# Side-chain replacements in an antibody Fv against a 2Fe-2S ferredoxin

The site on this 2Fe-2S ferredoxin from Pseudomonadota posed a mixed chemical problem. Acidic side chains, which are costly to remove from water, lay among aromatic rings and exposed loop backbone, and one binding surface had to accommodate them all. No binder described here was made or assayed; all structures and binding effects were computed.

Target sequence: MPKIYVTDWSGDTHEIEGRPGATLMETIRKAGIDDLAAICGGCCSCATCHVYVDEAWLGKLPDREDDEYELLSDSVHYQEQSRLSCQIPLSDALDGLKVTVAPEE

Starting Fv: VH: QVQLVQSGAEVKKPGASVKVSCKGSGYTFKIFVIHWVRQAPGQRLEWIGEIFFLLGWTKYNQKFKGRVTLTVDISASTAYMELSSLRSEDTAVYYCARMTWRKGKLEDIWGQGTLVTVSS VL: DVVMTQSPLSLPVTPGEPASISCRSSQSLLRRFGKQRLNWYLQKPGQSPQLLIYGASNRASGVPDRFSGSGSGTDFTLKISRVEAEDVGVYYCMQDYQTPYTFGQGTKVEIK

This is the structural model for those sequences.
Amino acid sequence: MPKIYVTDWSGDTHEIEGRPGATLMETIRKAGIDDLAAICGGCCSCATCHVYVDEAWLGKLPDREDDEYELLSDSVHYQEQSRLSCQIPLSDALDGLKVTVAPEE
Amino acid sequence: QVQLVQSGAEVKKPGASVKVSCKGSGYTFKIFVIHWVRQAPGQRLEWIGEIFFLLGWTKYNQKFKGRVTLTVDISASTAYMELSSLRSEDTAVYYCARMTWRKGKLEDIWGQGTLVTVSS
Amino acid sequence: DVVMTQSPLSLPVTPGEPASISCRSSQSLLRRFGKQRLNWYLQKPGQSPQLLIYGASNRASGVPDRFSGSGSGTDFTLKISRVEAEDVGVYYCMQDYQTPYTFGQGTKVEIK
């Protein structure tokens, strides 16, 4: 069970536990962190599951697909650390993953 | 009430530096961007840069790169802009602004402005 | 840098009359999903700027419905359906499509 560290809009960091194969978005939502809206439910048609991934973890994630990059690059809050959390499946290799919920847009 | 309160007016000589503060109050969230914008007398608004308050990431207008530094003090709820190697054309009112989405609408909050006068 | 050009630069109006301000960008401000990265600000005399319109057509919180924005791509318009005395000041368009973010020259609206 990977442990994930999520910083919400108040700057509070939550330790949450994921299941291998669940997405980061689903895990954050299940933990009750409502700052992550995830309006499209993970279908990669909106950017409301936008998170910033800690720099130490960027190289350990799956590459962004073209659809993910196109959605993120349109965000006024886009950063190199930007990912859509619905596109990040969890595994034990991601134990200790640190993310911050991006600003509302 | 939500507000950004800036430090007072400054008079500086060419070559000096100035550091303007921008203290926020009336909100508890920490994931937002502070923009810095200036306006010389009779001129248009000019974007200087931005800083992600909690994360410290900055973007600068290249015109000011090397002379401007944006920082935050999270515990004091305060952002800072430091401008070095001042010139007379840096005389302007300097604003901080926070743009955030609240209840499905974009809200903007601006500081009152800080007049920086650079004269010999 | 994206160049923003406003017209007119001076707009004397009679209270109760409509007003219209044009803004053009040197490149398209259209993002994916129809998002237009164009905002309008009002700076009243002696005050800080305040956001009026974001995304070309959306009114910011607390902005009266006599203000409306339209346009797409490179051509944008701000309209005031009935100018009131409190609407005097300088209006700026601003693009947040790419850094550095840039403003138009401003349009000074004043009572004639």

Residues were numbered sequentially along each chain, not by an antibody convention. Binder residues carry the prefix VH or VL, and all others belong to the target. Each variant was compared with the baseline, the best design up to that point.

## CDR-H1 and CDR-H2

The replacement VH I31A shortened a CDR-H1 residue that lay against target W9 and P103 and shared a backbone hydrogen bond with W9. With alanine in place, the target was predicted to be held more tightly, and this variant became the baseline. Both W9 interactions survived, while VH T28, VH L54 and VH L55 gained contacts with S10, G11 and T100, respectively. Removing the β-branched side chain may have let the neighbouring loops settle closer.

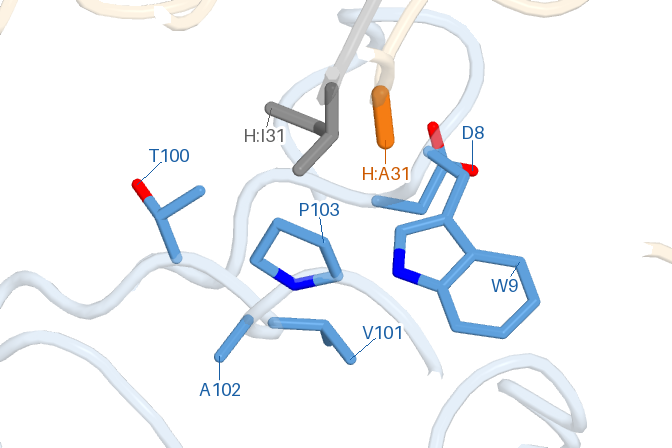
VH I31A near target W9 and P103, with the old side chain in gray, the new one in orange and target residues in blue. In every panel, a dashed line is a polar contact in that particular model; only those that persist from model to model count as bonds in the text.

VH K59P, in CDR-H2, replaced a lysine that hydrogen-bonded to the backbone of target V76. The variant was predicted to bind much like the baseline and was not kept. Proline made no steady contact and the pose shifted, so that new contacts with W9, H77 and P103 perhaps offset others lost at W9 and S10.

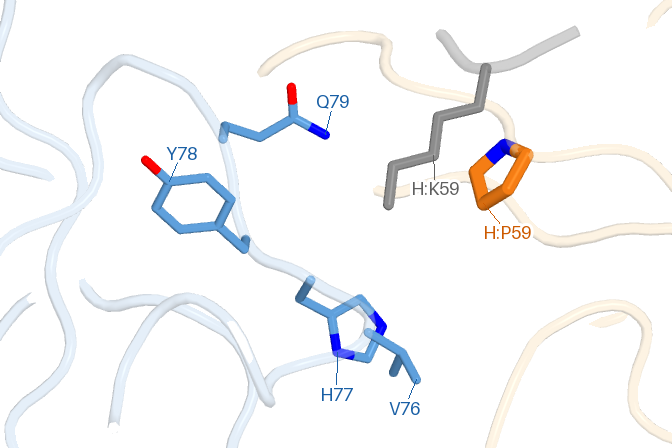
VH K59P beside target V76, H77, Y78 and Q79.

## CDR-L1 and the target helix

VL R31F removed an arginine that rested against target D74 and formed a salt bridge with it. The computed outcome was a less stable complex. Phenylalanine met E105 instead, and although VL R32 gained polar contacts, VL F33 lost its packing against L71. The rearrangement apparently did not repay the missing charge pair.

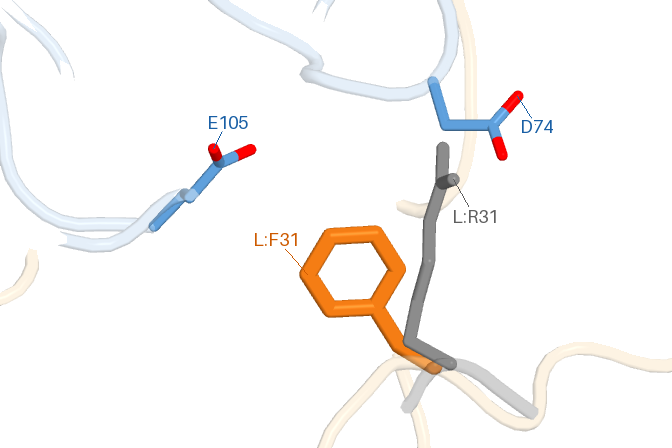
VL R31F with target D74 and E105, the old binder superimposed on the new pose.

VL F33Y added a hydroxyl to a ring that touched target S45, C46 and L71. Modelled with the target, this variant appeared to be a far weaker binder. No reliable pose emerged, but the hydroxyl may have been crowded or buried without a partner.

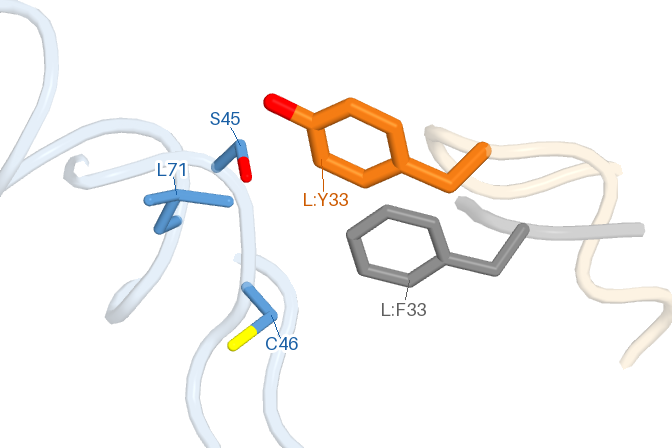
VL F33Y beside target S45, C46 and L71.

VL R31G deleted the side chain that paired with target D74. Predicted binding showed a large loss relative to the baseline, and the Fv could not be placed with confidence. As with phenylalanine, the salt bridge was no longer possible, and glycine may also have loosened the loop.

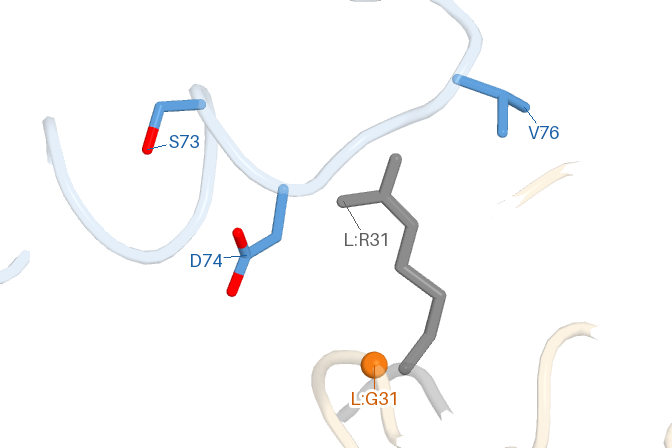
VL R31G near target S73, D74 and V76.

## CDR-H2 and the CDR3 loops

VH L54K put a charge on a CDR-H2 position that packed against target G11. In this variant, the modelled hold on the target was far weaker, with no well-defined binding mode. Leucine can cover the backbone exposed at a glycine, whereas lysine there would probably have shed water without compensation.

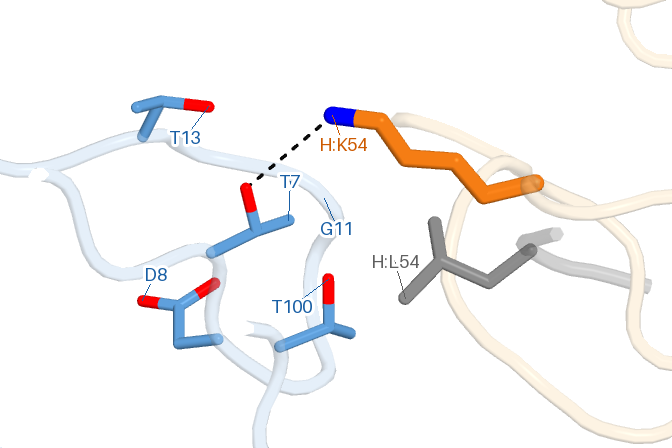
VH L54K near target T7, D8, G11 and T100.

VH W101F reduced the CDR-H3 ring that lay along target E104 and E105. With this replacement, the target was expected to be held more weakly. The pose was uncertain, although the smaller ring plausibly covered less of the two glutamates.

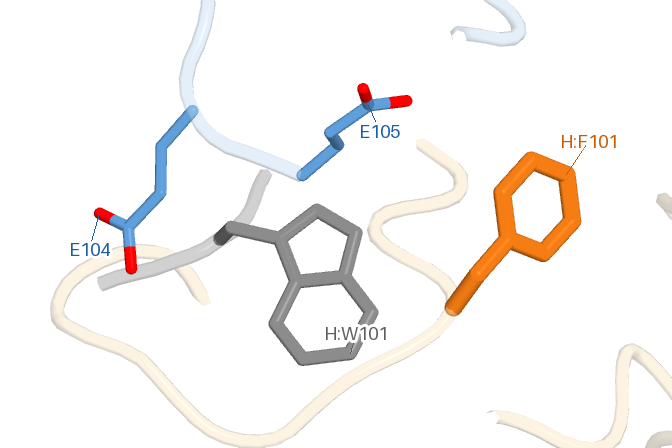
VH W101F with target E104 and E105, the variant superimposed on the earlier design's pose.

VL D96Y replaced a CDR-L3 aspartate that only grazed target V76. The variant was predicted to bind far more tightly and became the baseline. Tyrosine packed against V76, as did VH W101, although a few contacts elsewhere lapsed, including the VH K59 hydrogen bond to V76. The gain probably came from covering the valine and removing a negative charge near an acidic surface.

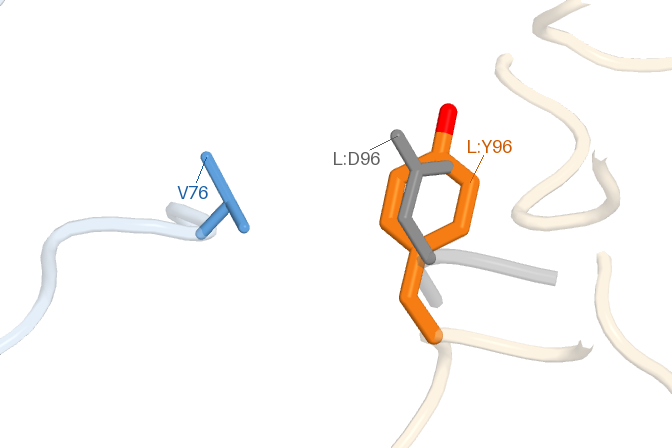
VL D96Y beside target V76.

VH L55V shortened the CDR-H2 leucine that contacted target T100. The predicted outcome was a greatly destabilized complex, for which no dependable pose was found. Valine, shorter and branched nearer the backbone, may have fitted poorly against the target strand.

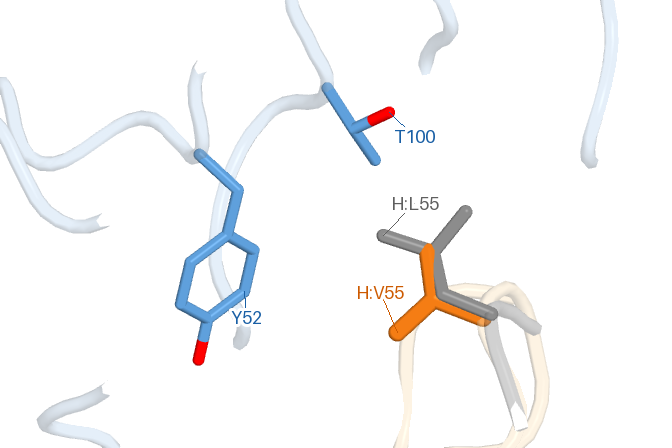
VH L55V near target Y52 and T100.

VH W101Y altered the tryptophan that now touched target V76 as well as E104 and E105. In the modelled complex, this variant seemed a much weaker binder. Tyrosine retained the glutamate contacts but lost V76, and the backbone hydrogen bonds from VH K103 and VH G104 to E104 disappeared. Together with the phenylalanine result, this suggested that the full indole helped position CDR-H3.

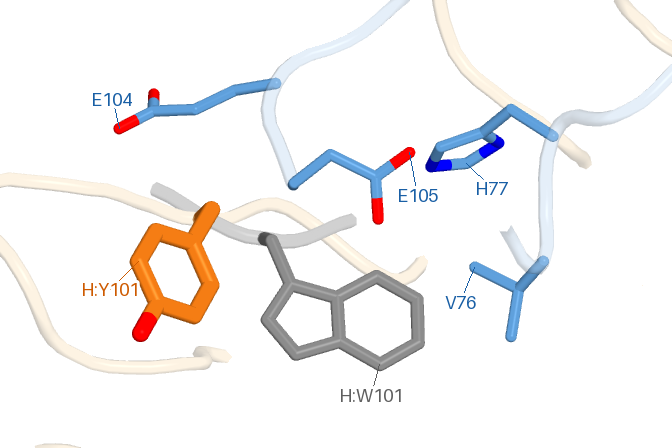
VH W101Y among target V76, H77, E104 and E105.

## The surface around target Y52

VH A31M lengthened the alanine that packed against target W9 and bonded to its backbone. Computed binding was on a par with the baseline, so alanine stayed. Methionine kept W9 and reached Y52 and P103, but VH L55 lost T100. Since a long side chain was tolerated, the earlier drawback of isoleucine was more likely its branching than its size.

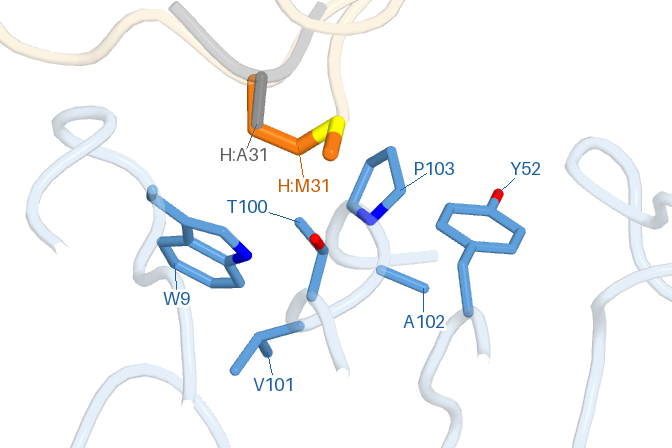
VH A31M near target W9, Y52, T100 and P103.

VH W57L removed a CDR-H2 indole that spanned target Y52, Q79 and Q81. The predicted hold on the target was essentially unchanged, and tryptophan was retained. Leucine still touched Y52 and Q79, which suggested that neither aromaticity nor the Q81 contact was essential.

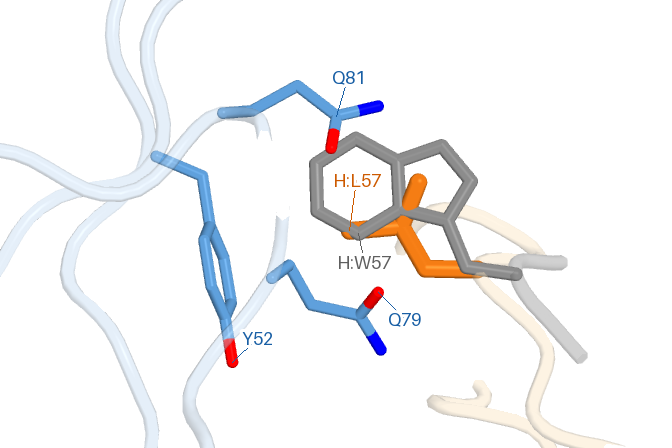
VH W57L beside target Y52, Q79 and Q81.

## The helix and strand contacts

VL R32E reversed the charge of a CDR-L1 arginine that formed a salt bridge with target E70 and contacted D74. With glutamate there, the target was predicted to be held far more weakly. No trustworthy pose was obtained, and repulsion from the two helix carboxylates was the likely cause.

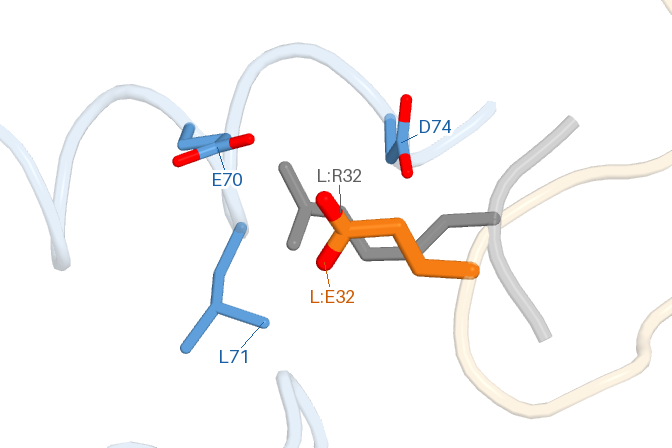
VL R32E near target E70, L71 and D74.

VH L55I exchanged the leucine against target T100 for its isomer. This variant was expected to bind much more loosely, and its placement remained unresolved. Because isoleucine preserved size and hydrophobicity yet fared like valine, β-branching seemed the shared liability.

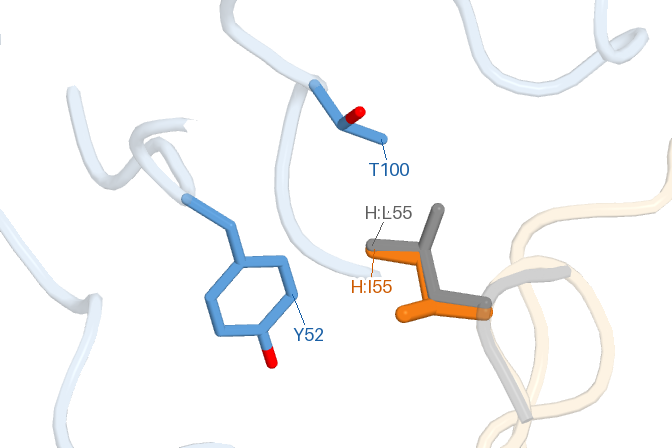
VH L55I near target Y52 and T100.

VH V33Y enlarged a CDR-H1 residue that scarcely reached target H77. The computed outcome was a more stable complex, and the replacement was kept. Tyrosine hydrogen-bonded to Y52 and Q79 and packed against H77 and P103, while VH W101 also gained H77. Filling this space with a ring and a paired hydroxyl apparently outweighed the loss of hydrogen bonds from VH K30 and VH K59.

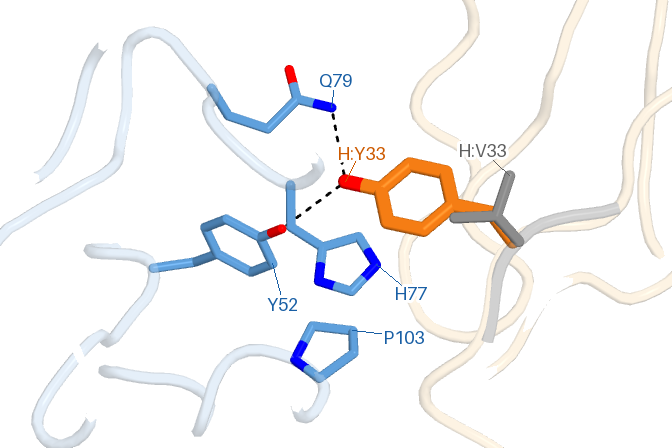
VH V33Y among target Y52, H77, Q79 and P103.

## The whole interface

The best design carried VH I31A, VH V33Y and VL D96Y. It had a confidently modelled interface and was predicted to bind far better than the starting Fv.

Final Fv: VH: QVQLVQSGAEVKKPGASVKVSCKGSGYTFKAFYIHWVRQAPGQRLEWIGEIFFLLGWTKYNQKFKGRVTLTVDISASTAYMELSSLRSEDTAVYYCARMTWRKGKLEDIWGQGTLVTVSS VL: DVVMTQSPLSLPVTPGEPASISCRSSQSLLRRFGKQRLNWYLQKPGQSPQLLIYGASNRASGVPDRFSGSGSGTDFTLKISRVEAEDVGVYYCMQYYQTPYTFGQGTKVEIK

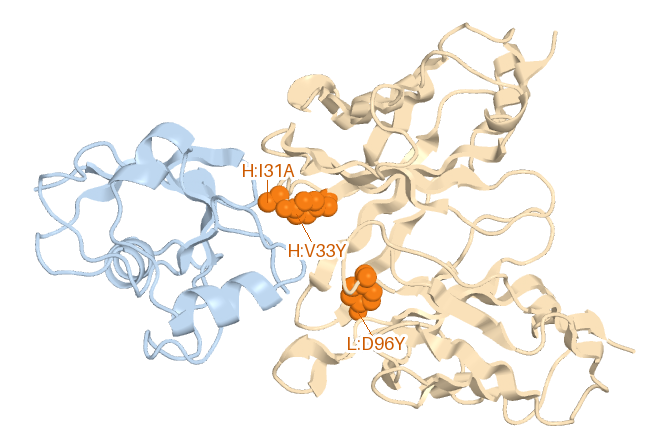
The final complex, with the target in pale blue, the binder in pale orange and side chains that differ from the start as orange spheres.

At the acidic helix, the predictions favored arginines at VL 31 and VL 32, opposite target D74 and E70, with phenylalanine at VL 33 against L71. They favored large aromatics around V76 and H77: tyrosine at VL 96, tryptophan at VH 101, and a tyrosine at VH 33 that also bonded to Y52 and Q79. Leucines at VH 54 and VH 55 suited G11 and T100. There was more latitude at VH 31, which accepted alanine or methionine beside W9, and at VH 57 and VH 59.

The predictions argued against acidic residues at VL 32 or VL 96, loss of the arginine at VL 31, a hydroxyl at VL 33, lysine at VH 54, smaller rings at VH 101, and β-branched side chains at VH 31 or VH 55.